The site on this bacterial AsnC family transcriptional regulator posed a problem of mixed chemistry. Nonpolar residues lay among acidic and basic side chains across helices, strands and loops, so an antibody Fv had to cover hydrophobic surface without stranding charges or backbone polar groups away from water. Binding was never measured, and all structures and outcomes described here were computational predictions.

The target sequence was: MLTAIILINVERTRVNEVASELADMPAISEVFSVSGPYDLIAIARVRENEALAQLVTERLLTIDGIAKTQTLLAFKAYSRHDLEAMFSV

The starting Fv sequences were: VH: EVQLVQSGAEVKKPGSSVKVSCKASGGKIIFEAFSWVRQAPGQGLEWMGGITPIIDEINYAQKFQGRVTITADESTSTAYMELSSLRSEDTAVYYCARLMKSSRHGRIGIESWGQGTLVTVSS VL: NFMLTQPHSVSESPGKTVTISCTRSSGSIGSNYIYWYQQRPGSAPTTVIYRNDKLPSGVPDRFSGSIDSSSNSASLTISGLKTEDEADYYCQSYDSSLKGLVFGGGTKLTVL

A model of the two together, with the target as the first chain:
């Protein structure tokens, strides 16, 4: 299982439409509207690198209103539950 | 729009296995989520299990655990359900179903259904 | 784990209104969306209500869905009944703990 952070710029009037379509995808666990240089952040969970490539280069391209994307592959995820399990003996 | 076309009717003997195919057209199955649902003659709909290929997630109903295997072949755009150790009560129409494009917070329902595959188990 | 309970059959005359109930046995009916499927004899089911109360394209607006928290139930209402509405109707929800679909037992609608 791989996690990726997808940074997304959308056309000015299409943010809610794009966010809704992203949020309905099986691979997309969360979508945030954010401040800063990007409009949306999507958290993706996929089985392997090829699935991530297909999501970004094929599925996302079917969404009208996406201006550009930048994909950050997550190497490790840190959470309260994972850290507690790691230190629980 | 993704369309689902299932394999043809089958007649099987008790103790054998059946593998039903469901070919998806109009999209790539890696982006889809599928369930298998059966209906015995005169009976209601019964969920058997489902698959979400892009996250490699497969879930089976407890009743069928150990007898059912659900797979997807992305190269042929085809989902499969195999049921082993067949009995007469497994006589049913078996449906593949494409789920709504969402796995979040109970948004999951069926968007489209295959035409169904009759499997008859008789001696 | 929960069950969805429907009446076994309902009947009503053409032009009248019928309501088919779908009661959840445990947990809140509002925890997950409810879907309704119509199945005519010899045919695959088709979706007539999605996400509690939404109509797919092509479904007549005389079909409606609702949720009632107090009775922990969903309802499918068909007004202006036509003979073509005679079918079996199933409600469906999702069980997050099973990661699977839960169907009601089905209701046979007879239009007399």
């Amino acid at each position: 299982m791989l996690t990726a952070i997808i940074l997304i710029n959308v056309e000015r009037t299409r943010v809610n439409e794009v966010a809704s379509e992203l949020a309905d995808m099986p691979a997309i666990s969360e979508v945030f509207s954010v401040s800063g240089p990007y409009d949306l952040i999507a958290i993706a969970r996929v089985r392997e690198n090829e699935a991530l490539a297909q999501l970004v280069t094929e599925r996302l391209l079917t969404i009208d209103g996406i201006a550009k994307t930048q994909t950050l592959l997550a190497f490790k995820a840190y959470s309260r539950h994972d850290l507690e399990a790691m230190f629980s003996v | 729009e993704v369309q689902l076309v299932q394999s043809g009717a089958e007649v099987k003997k008790p103790g054998s296995s059946v593998k039903v195919s469901c070919k998806a057209s109009g999209g790539k199955i890696i982006f889809e989520a599928f369930s298998w649902v059966r209906q015995a003659p005169g009976q209601g709909l019964e969920w058997m299990g489902g698959i979400t290929p892009i996250i490699d997630e497969i879930n089976y109903a407890q009743k069928f655990q150990g007898r059912v295997t659900i797979t997807a072949d992305e190269s042929t755009s085809t989902a499969y359900m195999e049921l082993s150790s067949l009995r007469s009560e497994d006589t049913a129409v078996y449906y593949c179903a494409r789920l709504m494009k969402s796995s979040r917070h109970g948004r999951i329902g069926i968007e489209s259904w295959g035409q169904g595959t009759l499997v008859t188990v008789s001696s | 784990n929960f069950m969805l309970t429907q009446p076994h059959s309902v009947s009503e005359s053409p032009g009248k209104t019928v309501t088919i109930s779908c009661t959840r046995s445990s947990g809140s009916i509002g925890s997950n969306y409810i879907y309704w499927y119509q199945q005519r004899p010899g045919s695959a089911p088709t979706t007539v209500i999605y996400r509690n109360d939404k109509l797919p394209s092509g479904v007549p607006d005389r079909f409606s869905g609702s949720i009632d928290s107090s009775s922990n139930s969903a309802s499918l209402t068909i007004s202006g009944l036509k003979t073509e509405d005679e079918a079996d109707y199933y409600c469906q929800s999702y069980d997050s703990s099973l990661k699977g679909l839960v169907f009601g037992g089905g209701t046979k609608l007879t239009v007399l």

HC and LC denote the binder's heavy and light chains, each numbered sequentially rather than by an antibody scheme. Each candidate was built on, and compared with, the best design so far, called the incumbent.

Once HC T52I was in the sequence, predicted affinity was essentially unchanged. In CDR-H2, threonine and isoleucine both rested against target P26, so the more hydrophobic side chain found no new partner. The starting design remained the incumbent.

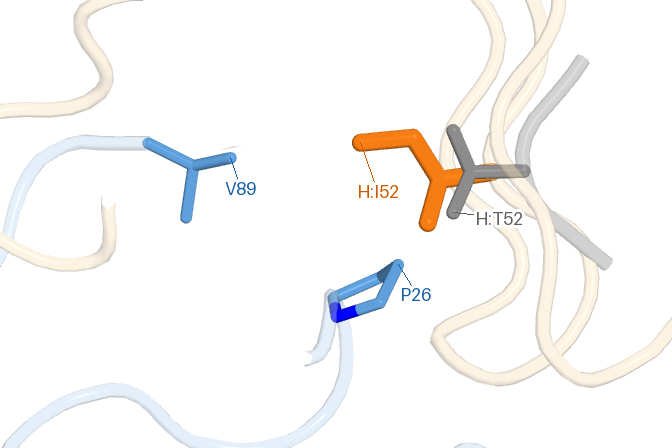
HC T52I is shown with target P26 and V89, with the old side chain in gray, the new one in orange and target residues in blue. These views use one predicted model apiece and draw its polar contacts as dashes; some don't hold up in repeat predictions, and the text doesn't count them.

The modelled grip of the HC F31S and HC D56Y candidate was far looser than before. In CDR-H1, F31 had lain against target Q54, E58 and R59, while D56 in CDR-H2 had contacted target R47. The candidate could not be placed reliably and was dropped. Loss of the phenyl ring was a plausible cause, but the two substitutions could not be separated.

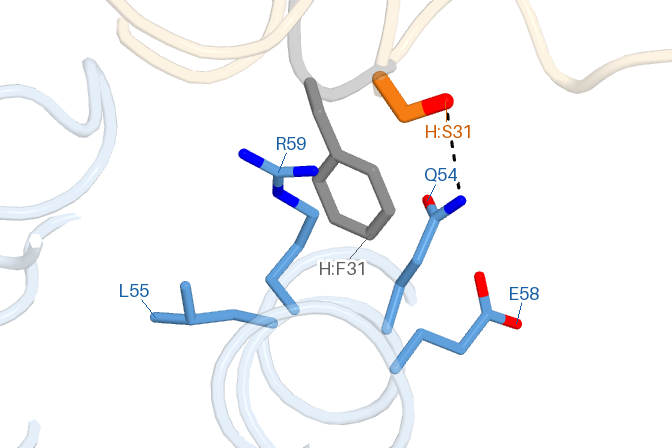
HC F31S is shown with target Q54, L55, E58 and R59.

For HC F31Y with HC S103Y, binding was expected to be far weaker than the incumbent's. The first substitution added a hydroxyl to the ring beside target Q54, E58 and R59; the second enlarged a CDR-H3 residue that had no consistent target contact. No dependable complex emerged to show which was responsible, and neither was kept.

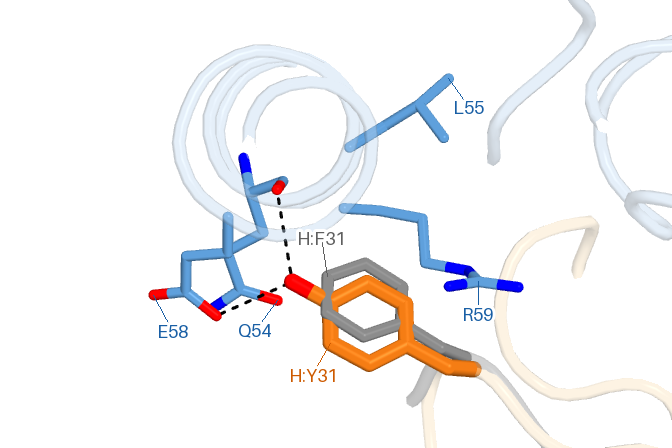
HC F31Y is shown with target Q54, L55, E58 and R59.

With HC I55D, the binder was predicted to grip the target far worse. This CDR-H2 isoleucine had only grazed target M1, P26, A27, R45, V46 and R47, yet its replacement left the binding mode uncertain. A carboxylate may have been costly to desolvate beside that partly nonpolar surface, despite the nearby arginines. Isoleucine was retained.

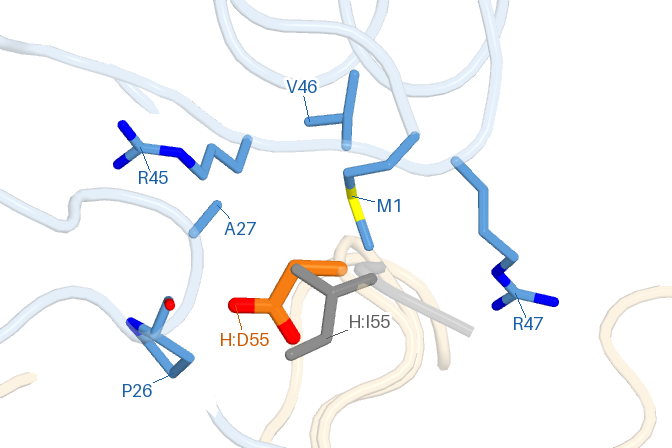
HC I55D is shown with target M1, P26, A27, R45, V46 and R47.

When it came to HC I30Q with HC D56Y, computed binding became far worse. I30 in CDR-H1 had fitted against target R47, A51 and Q54, and HC D56 had also met that arginine. A polar amide and a bulky ring may have disturbed this shared region, but without a trustworthy structure neither could be singled out. The pair was discarded.

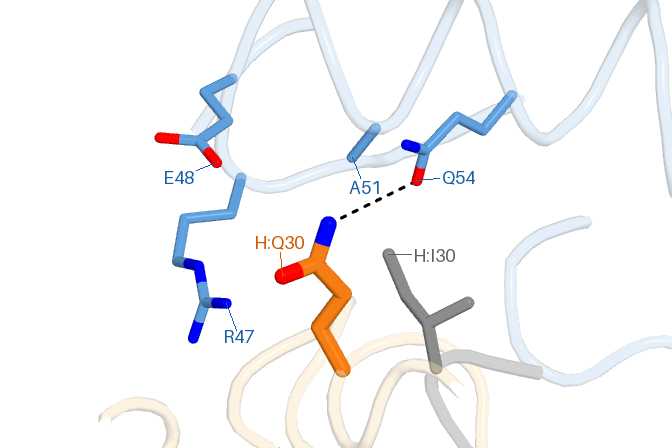
HC I30Q is shown with target R47, E48, A51 and Q54.

With HC S103G installed, the Fv was predicted to be a superior binder. Whereas the CDR-H3 serine had made no persistent contact, glycine formed a main-chain hydrogen bond with the backbone of target I28. HC I55 also settled against target M1. Lacking a side chain, glycine may have let the loop approach more closely or adopt a shape less accessible to serine. This candidate became the incumbent.

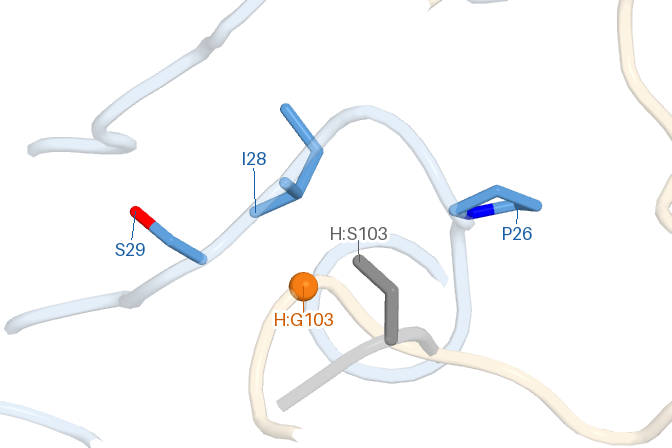
HC S103G is shown with target P26, I28 and S29, with the old binder superimposed on the new pose.

Once HC F31D was introduced, predicted affinity was far lower. The ring against target Q54, E58 and R59 gave way to a short carboxylate, and no reliable pose remained. Lost nonpolar surface, perhaps compounded by repulsion from target E58, was a likely explanation. The incumbent stood.

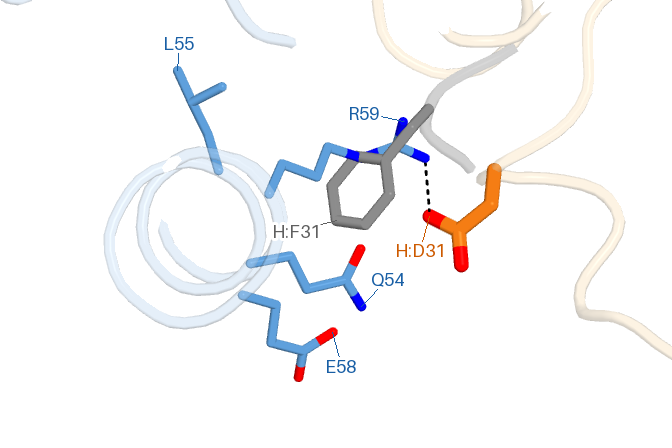
HC F31D is shown with target Q54, L55, E58 and R59.

The modelled grip of the candidate carrying HC F31Y as its only new substitution was far looser than before. Although tyrosine preserved the ring that had met target Q54, E58 and R59, the Fv could no longer be positioned with confidence. Aromaticity alone therefore seemed insufficient, possibly because the hydroxyl lacked room or a hydrogen-bonding partner. This substitution could also have accounted for the earlier result with HC S103Y. Phenylalanine stayed.

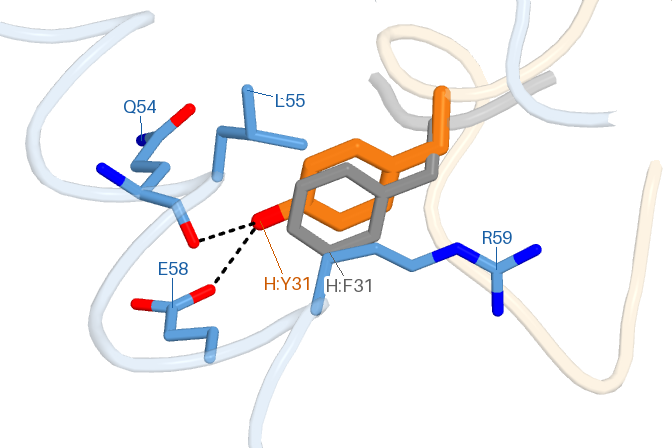
HC F31Y is shown beside target Q54, L55, E58 and R59.

For HC R104V, binding was expected to be stronger than the incumbent's. The CDR-H3 arginine had merely brushed target S29, whereas valine nestled against target A23, S29 and E30. Nearby, HC K101 gained contact with target M25 and hydrogen bonds to the backbone of target M25 and I28, although HC I55 lost its packing against target M1. A compact, branched side chain apparently seated the loop better than a long, charged one. The substitution was carried forward.

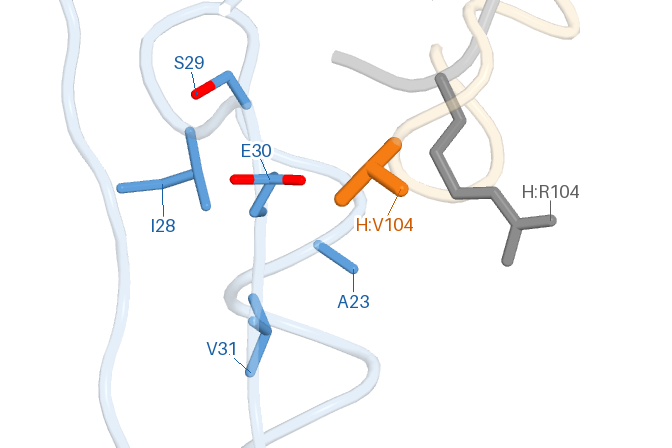
HC R104V is shown with target A23, I28, S29, E30 and V31, with the old binder superimposed on the new pose.

With HC T52I and HC I108Y, the binder was predicted to grip the target better. HC position 52 eased from close packing to a glancing contact with target P26, while HC position 108 in CDR-H3, previously without a regular partner, just reached the same proline. HC K101 also gained packing there. The earlier neutrality of HC T52I hinted at a role for the tyrosine or the combination, but HC I108Y was never tested alone. Both substitutions entered the incumbent.

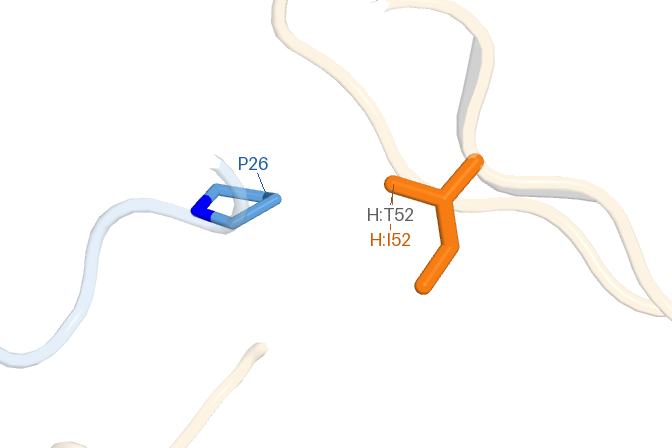
HC T52I is shown with target P26.

In the case of HC F31N with HC S102Y, computed binding became far worse. HC F31 by then lay against target L55 as well as Q54, E58 and R59, while S102 in CDR-H3 only skimmed target D24. The candidate had no well-defined placement and was set aside. Loss of the ring fitted the earlier results at HC position 31, although an effect of the tyrosine could not be excluded.

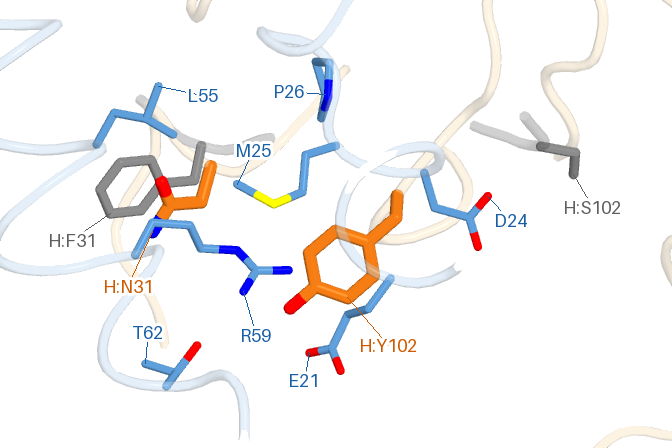
HC F31N and HC S102Y are shown with target E21, D24, M25, P26, L55, R59 and T62, with the candidate superimposed on the earlier design's pose.

With HC F31E installed, the Fv was predicted to be a far inferior binder. Glutamate contacted and hydrogen-bonded to target Q54, but gave up the ring's contacts with target L55, E58 and R59 and brought its negative charge close to that of E58. HC I30 also lost its packing against target Q54, as did HC I54 against target L55. The new hydrogen bond seemingly could not offset repulsion and a looser fit, and the candidate was rejected.

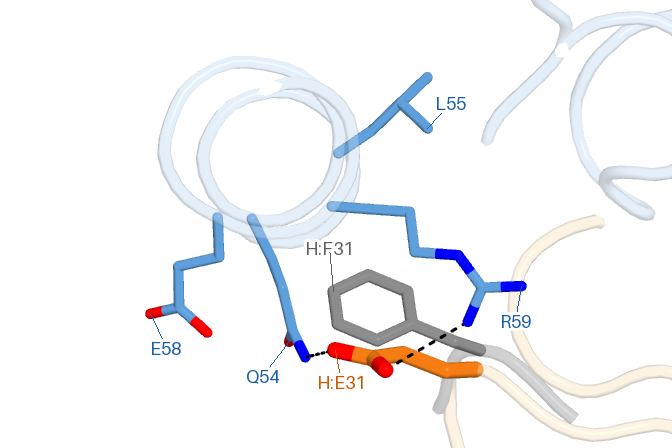
HC F31E is shown with target Q54, L55, E58 and R59.

Once LC R51G was in the sequence, predicted affinity was about the same. The CDR-L2 arginine had formed a salt bridge with target D24, whereas glycine made no lasting contact, and HC K101 no longer lay against target P26. The contacts did not explain this tolerance, although the cost of desolvation can cancel much of a salt bridge's benefit. The incumbent kept its arginine.

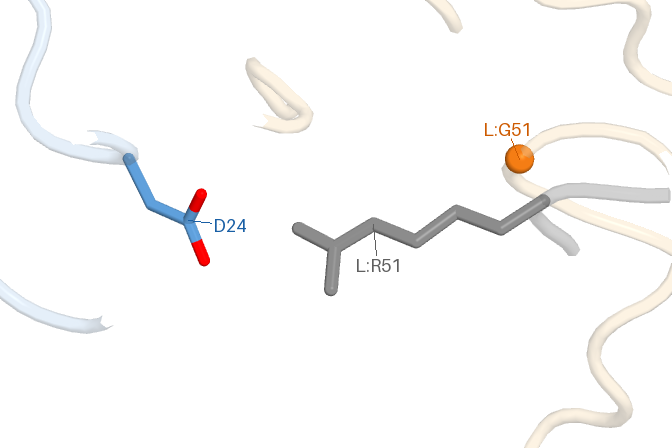
LC R51G is shown with target D24.

The modelled grip of the HC G103S candidate was looser than before. In the incumbent, this glycine made a backbone hydrogen bond with target D24; the restored serine instead pressed against target A23. HC V104 lost its packing against target A23 and S29, and HC K101 against target P26, although HC I55 regained target M1. Even a small side chain thus appeared to unseat its neighbors, and glycine was kept.

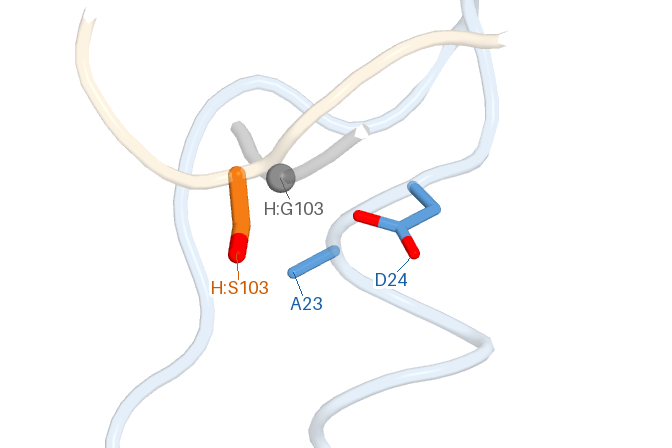
HC G103S is shown with target A23 and D24.

For HC S102N, binding was expected to be on par with the incumbent's. Serine and asparagine each made only marginal contact with target D24, suggesting that either small polar residue could serve at this point in CDR-H3. The substitution was not adopted.

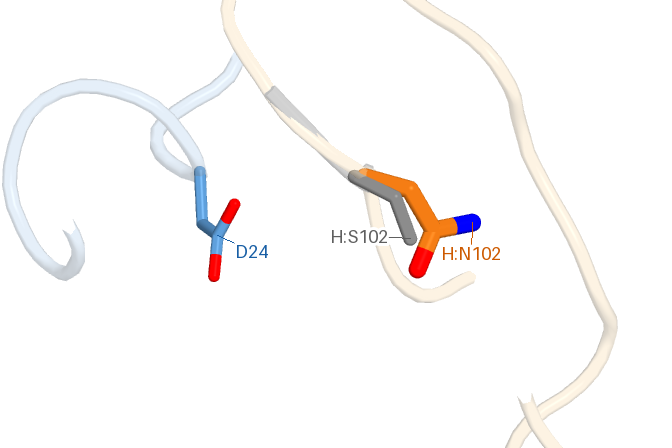
HC S102N is shown with target D24.

With HC I55W and HC G103I, the binder was predicted to grip the target far worse. HC I55 had lightly touched the surface around target P26, A27 and V46, and HC G103 had made its backbone hydrogen bond with target D24. Added bulk at either position could have obstructed the approach, but no credible complex was obtained to distinguish them. Neither substitution was kept.

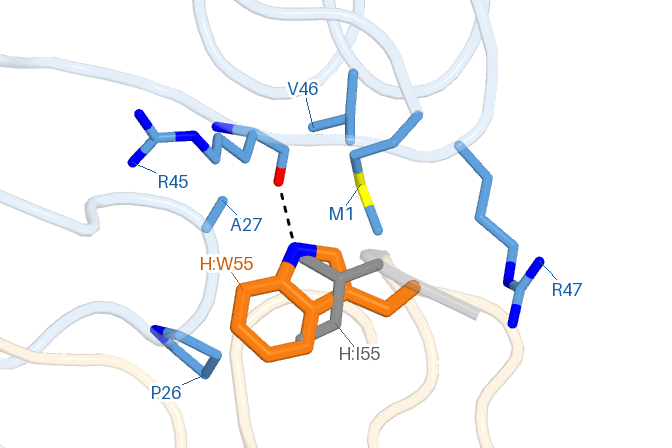
HC I55W is shown with target M1, P26, A27, R45, V46 and R47.

The best design overall carried HC T52I, S103G, R104V and I108Y. It was predicted to bind far better than the starting Fv, and its interface was modelled with confidence.

Its sequences were: VH: EVQLVQSGAEVKKPGSSVKVSCKASGGKIIFEAFSWVRQAPGQGLEWMGGIIPIIDEINYAQKFQGRVTITADESTSTAYMELSSLRSEDTAVYYCARLMKSGVHGRYGIESWGQGTLVTVSS VL: NFMLTQPHSVSESPGKTVTISCTRSSGSIGSNYIYWYQQRPGSAPTTVIYRNDKLPSGVPDRFSGSIDSSSNSASLTISGLKTEDEADYYCQSYDSSLKGLVFGGGTKLTVL

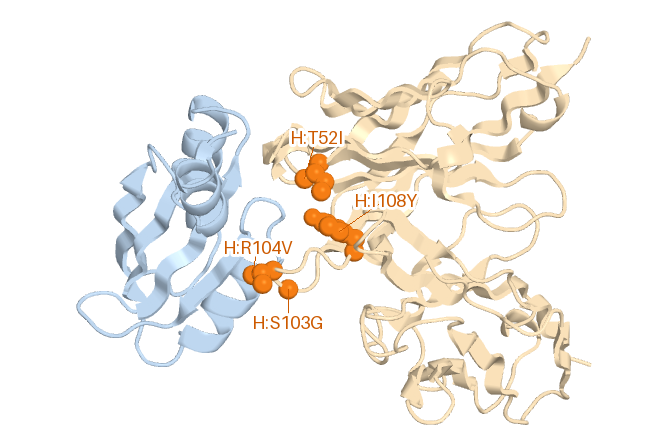
The whole final complex is shown with the target in pale blue, the binder in pale orange and the side chains that differ from the start as orange spheres.

Taken together, the predictions favored closely fitted nonpolar side chains combined with hydrogen bonds to the target backbone. In CDR-H1, they favored phenylalanine at HC position 31, against target Q54, L55, E58 and R59, with HC I30 alongside. In CDR-H2, HC I54 covered target A27, V46 and L55 and joined HC P53 in backbone hydrogen bonding with target R47, while isoleucine was preferred to aspartate at HC position 55. In CDR-H3, they favored glycine at HC position 103 and a compact valine at 104, with HC K101 reaching the backbone of target A23, M25 and I28. HC I52 and Y108 were favored as a pair near target P26.

Salt bridges linked HC K28, HC E74 and LC R51 to target E58, R47 and D24, respectively; only the last was tested, and it appeared dispensable. The predictions disfavored every replacement tried for HC F31, even tyrosine, along with an acid at HC position 55, a side chain at HC position 103 and a long arginine at HC position 104.